User: The target is VapC, a bacterial ribonuclease, and the binder is a nanobody. What is the site like?

Target: MNVVDSSAWLEYFANDSNASFLARAIERTEKLLVPSLVVYEVFKRVLQQRDEGHALQAVAVMQQGTVVDLDARLALLAARISLERKLPMADSVFLATARVYGATVWTQDADFKDLPGVQFRRHTP

Starting nanobody: QLQLVESGGGLVQAGGSMRLSCAASRNIAPYTMGWHRQAPGKQRELVAKIRLTITEYADSVKGRFTISRDNTKNTVYLQMNSLKVEDTAVYYCAAELIFNPHLYWGQGTQVTVSS

Modelled complex:
């Protein structure tokens, strides 16, 4: 199972330098988990930078994976991760989701580069 | 880099049918795919586009043309029925990204409808 953070989704949707790398996770929709908070972050960013039509298109692509909602059990784990790692709420929900499902993290965020088995590539403008 | 290659154009009599194909070098699922055409002396115009499963058509081709996609082959099609002389043009495949306003274009394929 794979989970992709919001900045990585945006890289893929821009066909930017890491798009081919990220496609290896995003395009295997049968193994793709999509935290609903990542859907929120991507929708908001595409809405701000493009328009609602493109933002809804992004969400429709993301929904080809399995959307994972933030329930109470996941929220408690995310809160513990947030305190232990000193991470913002969104990052801690993302990691909690990866942990619960045993998913491989795909990210451009250096905060996650040292996770076991992480697929990390730095964004290069 | 995304590359688009059109095929299937040629000469056809008015009232006939023709199917154009556009092969993409990458997965087309995150793209809005479209067909545009340019007749001699005219501006390039949108003919049809498909976003996921939602289709849009120029008024001049509604009911005669059908856009479709096969994601397993990374291919987009334009089925053209009841062709008219006015449909004579170079037909271009286009791809629009979600988070980048840049359009990717194919090289075009000529369609000539004879009376």
């Amino acid at each position: 199972m794979n989970v992709v953070d919001s900045s990585a989704w945006l890289e893929y949707f821009a066909n930017d330098s890491n798009a081919s790398f990220l496609a290896r996770a995003i395009e295997r929709t049968e193994k793709l988990l999509v935290p609903s908070l990542v859907v929120y972050e991507v929708f908001k960013r595409v809405l701000q930078q493009r328009d609602e039509g493109h933002a809804l298109q992004a969400v429709a692509v993301m929904q080809q994976g399995t959307v994972v909602d933030l329930d109470a059990r996941l929220a408690l784990l995310a809160a513990r991760i947030s305190l232990e790692r000193k991470l913002p709420m969104a990052d801690s929900v993302f990691l909690a989701t990866a942990r619960v499902y045993g998913a491989t993290v795909w990210t451009q965020d250096a905060d996650f580069k040292d996770l076991p088995g992480v697929q990390f590539r730095r964004h290069t403008p | 880099q995304l590359q688009l290659v059109e095929s299937g154009g040629g000469l056809v009599q008015a009232g006939g049918s023709m199917r154009l194909s556009c092969a993409a070098s990458r997965n087309i699922a995150p793209y809005t795919m479209g067909w545009h055409r340019q007749a001699p002396g005219k501006q390039r115009e949108l003919v049809a586009k498909i976003r996921l499963t939602i289709t849009e058509y120029a008024d001049s081709v509604k009911g005669r043309f059908t856009i479709s996609r096969d994601n397993t082959k990374n291919t987009v099609y334009l089925q053209m029925n009841s062709l008219k002389v006015e449909d004579t043009a170079v037909y271009y495949c286009a791809a629009e990204l979600i988070f980048n306003p840049h359009l990717y274009w194919g090289q075009g394929t000529q369609v000539t409808v004879s009376s």

Model: The site is mostly helical, with nonpolar residues such as Phe13, Val46 and Val61 beside polar ones such as Arg50, His54 and Gln57. Numbering runs sequentially along each chain, not by an antibody scheme. All structures and outcomes here are computed rather than measured.

User: What does changing the binder's Ile98 to Leu, in CDR3, do?

Model: It is predicted to impair binding greatly. Ile98 rests against the target's Phe13, Gln57 and Ala58, and its backbone hydrogen-bonds to Arg50. With Leu, no reliable pose emerges. Both are equally large and nonpolar, so the position of the branch may matter.

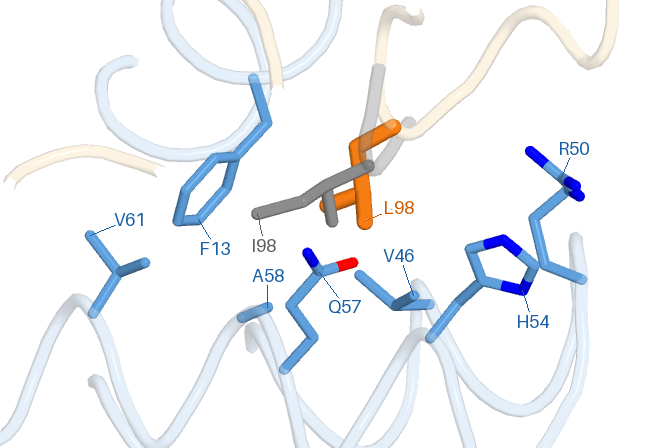
Ile98 to Leu, with the old side chain gray, the new one orange, and target residues including Phe13 and Gln57 blue. Only one of the repeated predictions is pictured each time, with dashes for its possible hydrogen bonds; the description keeps to bonds found in a majority of the models.

User: What about Leu97 to Phe, Ile98 to Trp and Phe99 to Ile together?

Model: This trial ranks far below the start. These CDR3 residues originally touch the target's Asn15, Phe13 and Val46, among others. The variant cannot be placed confidently, and no single change can be blamed.

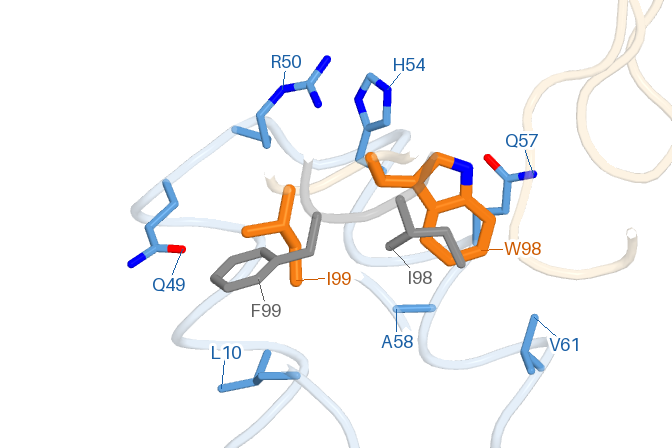
Ile98 to Trp and Phe99 to Ile, near the target's Leu10, Arg50 and Gln57.

User: And Pro30 to Met, in CDR1?

Model: It is expected to hurt. Met keeps proline's contacts with the target's Tyr12 and Phe13 and adds Asn15, so the contacts do not explain the decline.

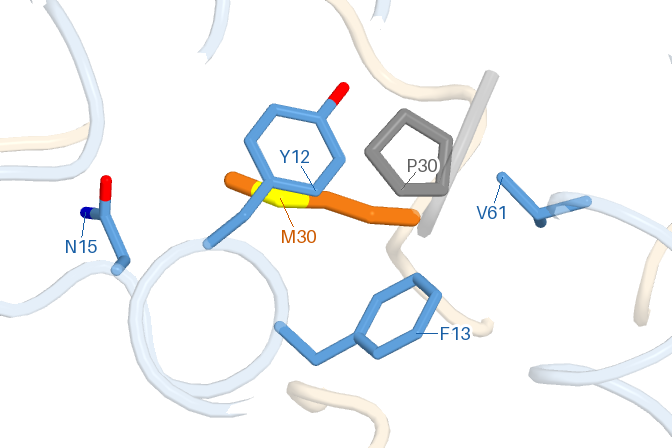
Pro30 to Met, beside the target's Tyr12, Phe13 and Asn15.

User: How does the neighbouring Tyr31 to Phe fare?

Model: It ranks higher and becomes the best design so far. Tyr31 only grazes the target's Asn15 and Gln57, whereas Phe31 hydrogen-bonds to Gln57 through its backbone. Removing the hydroxyl may let the loop settle differently.

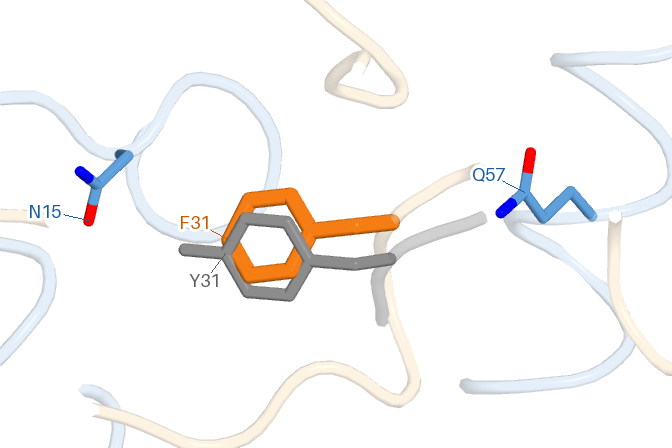
Tyr31 to Phe, with the target's Asn15 and Gln57.

User: Building on that, what about Leu103 to Ile in CDR3?

Model: It is inferior by the score. Neither residue has a lasting target contact, but the binder's Arg51 loses touch with the target's Gly53, suggesting an indirect effect.

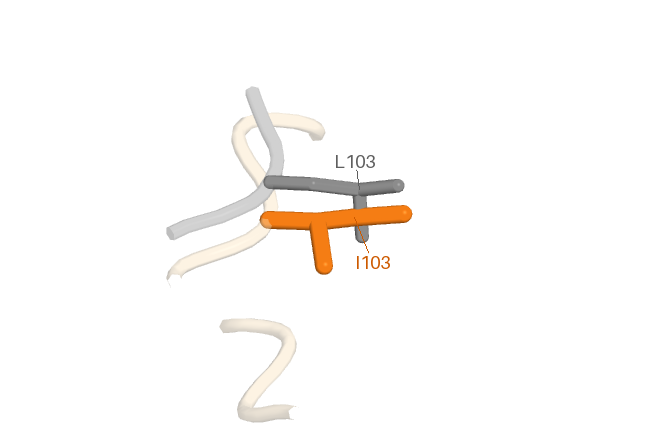
Leu103 to Ile, with no target residue close enough to draw.

User: What happens with Glu96 to Asp, also in CDR3?

Model: This is predicted to improve binding, and it is carried forward with Phe31. Asp keeps the salt bridge to the target's Arg50 and the hydrogen bond to His54, perhaps holding them with less flexibility. Elsewhere, the binder's Arg26 gains a hydrogen bond to the target's Ser20, while some contacts disappear, including Phe31's backbone bond.

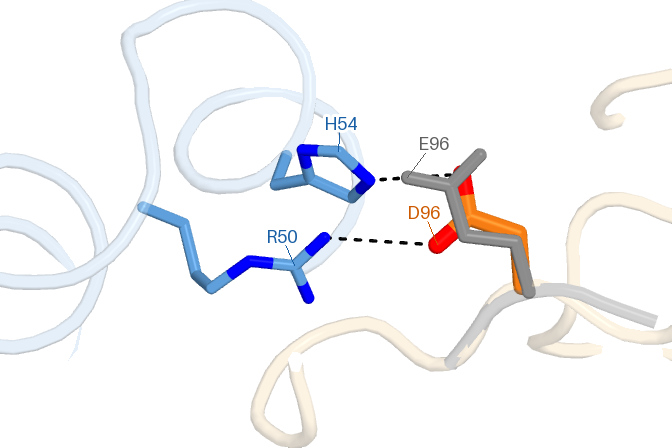
Glu96 to Asp, with the target's Arg50 and His54.

User: And Thr32 to Val, in CDR1?

Model: It ranks far lower than the best design so far. Thr32 hydrogen-bonds to the target's Gln57. Val has a similar shape but no hydroxyl, and merely brushes Gln57 and His54. Neighbouring contacts also shift, but the missing bond is a likely cause.

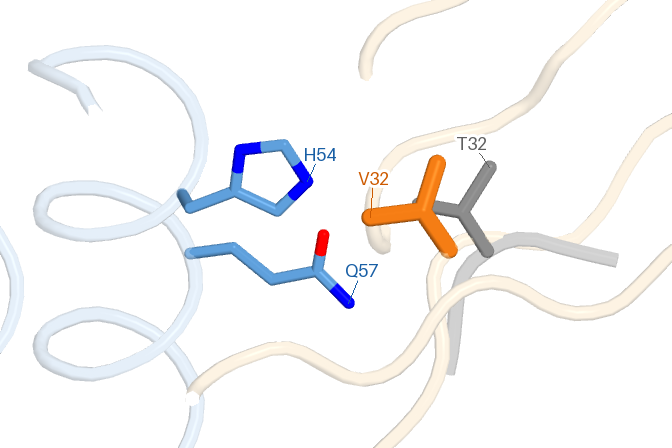
Thr32 to Val, near the target's His54 and Gln57.

User: What does Ile98 to Phe do?

Model: It is expected to hurt badly. Ile98 now sits among the target's Phe13, Val46, Gln57 and Ala58, while Phe yields no dependable pose. The ring probably fits that space poorly.

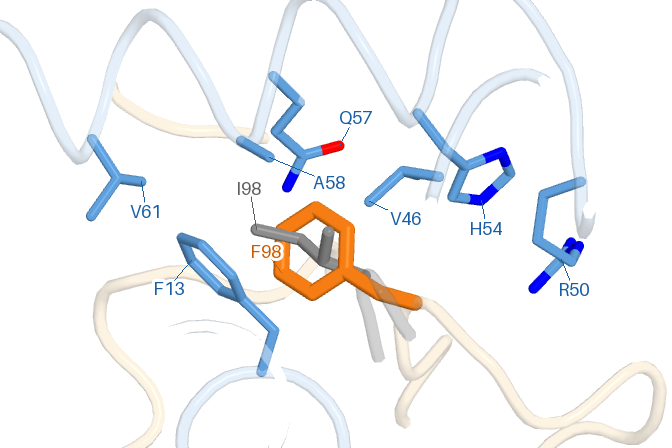
Ile98 to Phe, among the target's Phe13, Val46, Gln57 and Ala58.

User: Suppose Ile98 to Leu comes with Phe99 to Tyr and Tyr104 to Phe, all in CDR3?

Model: The combination ranks lower. Leu98 trades the target's Val46 for His54, Tyr99 keeps the contacts of Phe99, and position 104 stays peripheral. Leu can evidently be accommodated in this setting, but the trial does not isolate which change is costly.

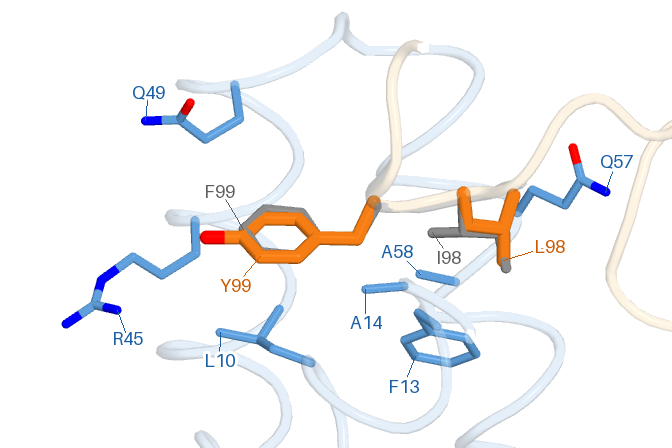
Phe99 to Tyr and Ile98 to Leu, with the target's Leu10, Phe13 and Gln57.

User: How about Arg51 to Leu in CDR2, with Leu97 to His and Phe99 to Lys?

Model: That is far inferior by the score. Beforehand, Arg51 touches the target's Gln57, Leu97's backbone bonds to the target's Arg50, and Phe99 fills a largely nonpolar patch. Afterwards the pose is uncertain. Burying a charged Lys could be costly, though the other changes may contribute.

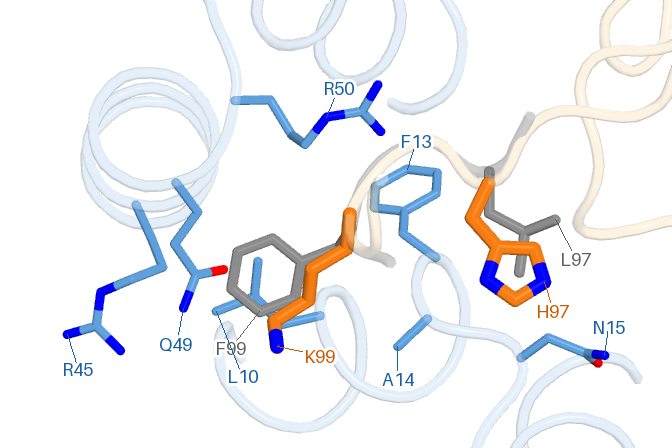
Phe99 to Lys and Leu97 to His, near the target's Phe13, Asn15 and Arg50.

User: And Ile98 to Met?

Model: Binding is predicted to be much impaired. Met still reaches the target's Phe13, Gln57 and Ala58, but loses Val46 and the backbone bond to Arg50. A flexible, unbranched chain may brace the loop less well.

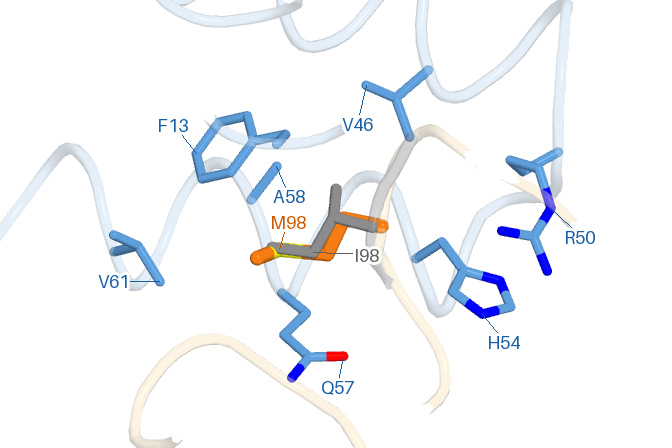
Ile98 to Met, with the target's Phe13, Val46 and Arg50.

User: What about Asp96 to Gln?

Model: It ranks much lower. Neutral Gln loses both the salt bridge to the target's Arg50 and the bond to His54, and the binder's Leu97 also lets go of Arg50. Despite new CDR1 contacts, the negative charge seems hard to replace.

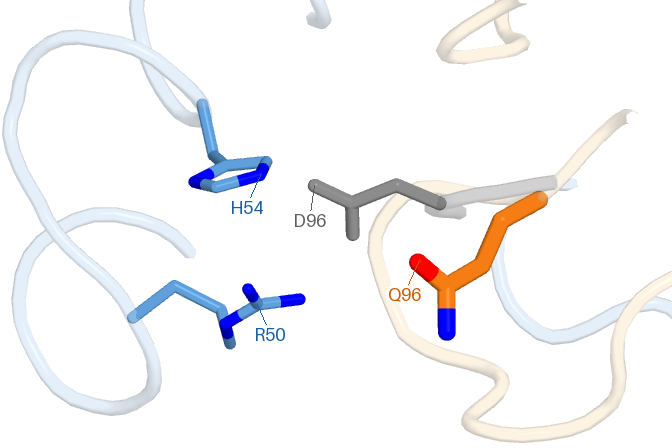
Asp96 to Gln, beside the target's Arg50 and His54.

User: What comes of Pro30 to Val, Asp96 to Leu and Pro101 to Ala?

Model: Together they are expected to hurt severely. Pro30 lies against the target's Tyr12 and Val61, while Asp96 and CDR3's Pro101 both engage the target's Arg50. The variant has no trustworthy pose. Losing the acid is a plausible cause, though not isolated here.

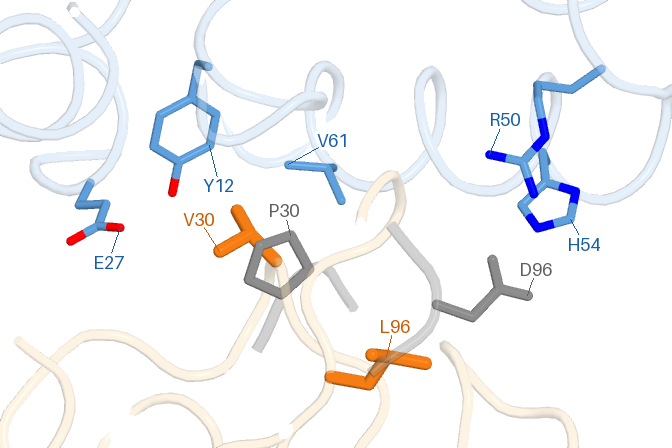
Pro30 to Val and Asp96 to Leu, with the target's Tyr12, Arg50 and His54.

User: And Arg26 to Lys in CDR1, with Pro101 to Ala and Tyr104 to Asp?

Model: This trial ranks far lower. Lys26 bonds to the target's Asn15 instead of Ser20, Ala101 still touches the target's Arg50, and Asp104 makes no stable contact. The binder's Asn100 also loses its hold on the target's Ala14. The individual effects cannot be separated.

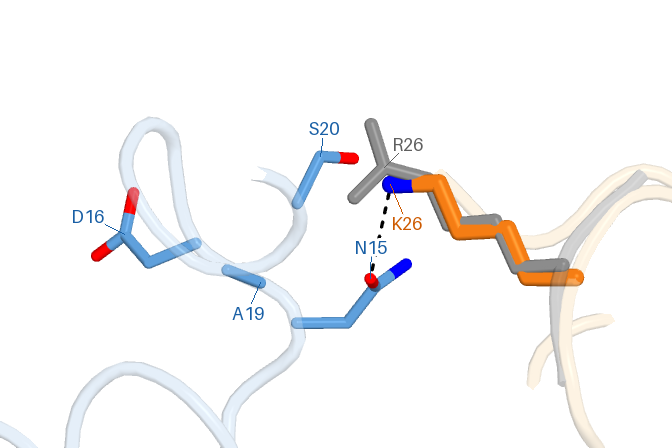
Arg26 to Lys, near the target's Asn15 and Ser20.

User: What does Phe99 to Leu do alone?

Model: It is predicted to impair binding sharply. Leu retains the target's Leu10, Phe13, Ala14, Val46 and Gln49 but misses Arg45, and the binder's Asn100 loses its bond to Ala14's backbone. The smaller side chain probably fills this patch less completely.

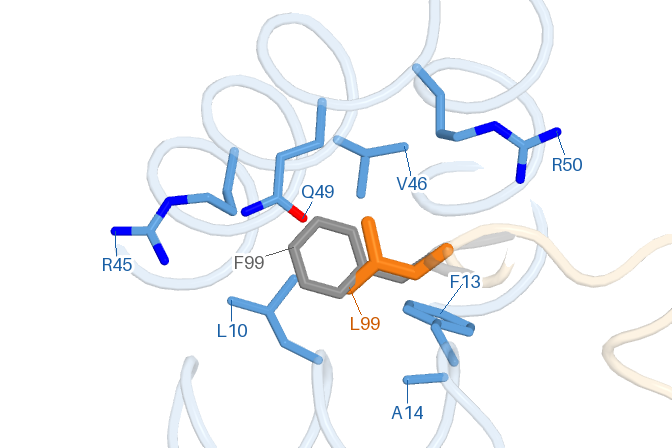
Phe99 to Leu, among the target's Leu10, Phe13, Arg45 and Val46.

User: How about Pro30 to Phe, Arg51 to Asn and, in CDR3, His102 to Arg?

Model: This is superior by the score, and all three are kept. Phe30 preserves contacts with the target's Tyr12, Val61 and Gln57 and extends to Ile26 and Glu27. Asn51 still touches Gln57, and position 102 has no persistent contact before or after. The ring's wider reach may explain the gain, but no trial tests it alone.

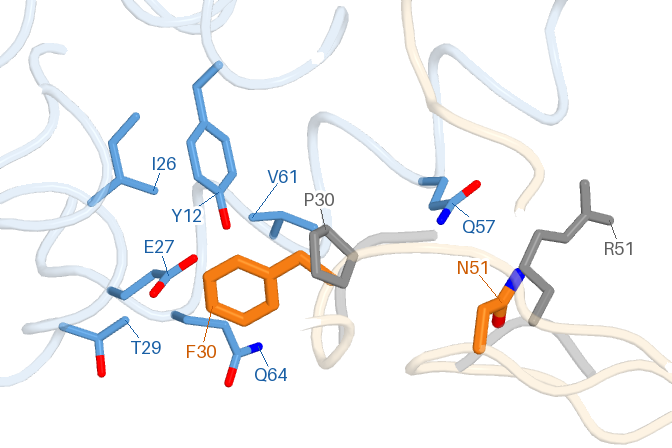
Pro30 to Phe and Arg51 to Asn, with the target's Tyr12, Ile26, Glu27 and Gln57.

User: Which design is best overall?

Model: The one combining Phe30, Phe31, Asn51, Asp96 and Arg102. It ranks far above the start, and its predicted interface is moderately confident.

Its sequence is: QLQLVESGGGLVQAGGSMRLSCAASRNIAFFTMGWHRQAPGKQRELVAKINLTITEYADSVKGRFTISRDNTKNTVYLQMNSLKVEDTAVYYCAADLIFNPRLYWGQGTQVTVSS

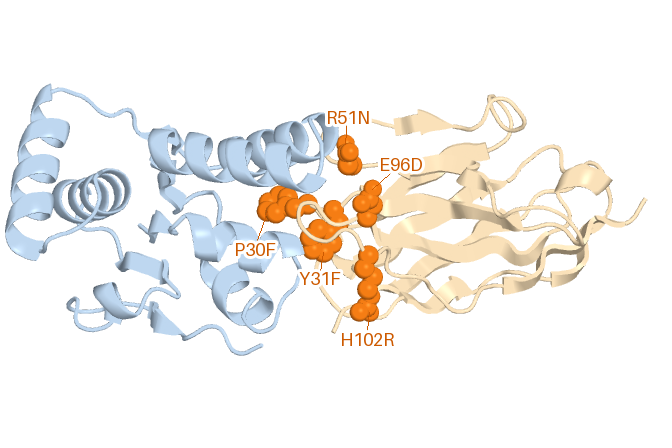
The final complex, with the target pale blue, the binder pale orange and side chains that differ from the start as orange spheres.

User: What does this target want from a binder?

Model: The predictions favor an interface centred on CDR3. That means an acid at 96, preferably Asp, facing the target's Arg50 and His54; Ile at 98 against the target's Phe13, Val46 and Ala58; and Phe at 99 spanning the target's Leu10, Phe13 and Arg45.

In CDR1 they favor Thr32's hydroxyl for the target's Gln57, Phe at 31 and, at least alongside Asn51 and Arg102, Phe at 30. They argue against neutralizing position 96, reshaping Ile98, shrinking Phe99 or removing the hydroxyl at 32, even when the change looks conservative.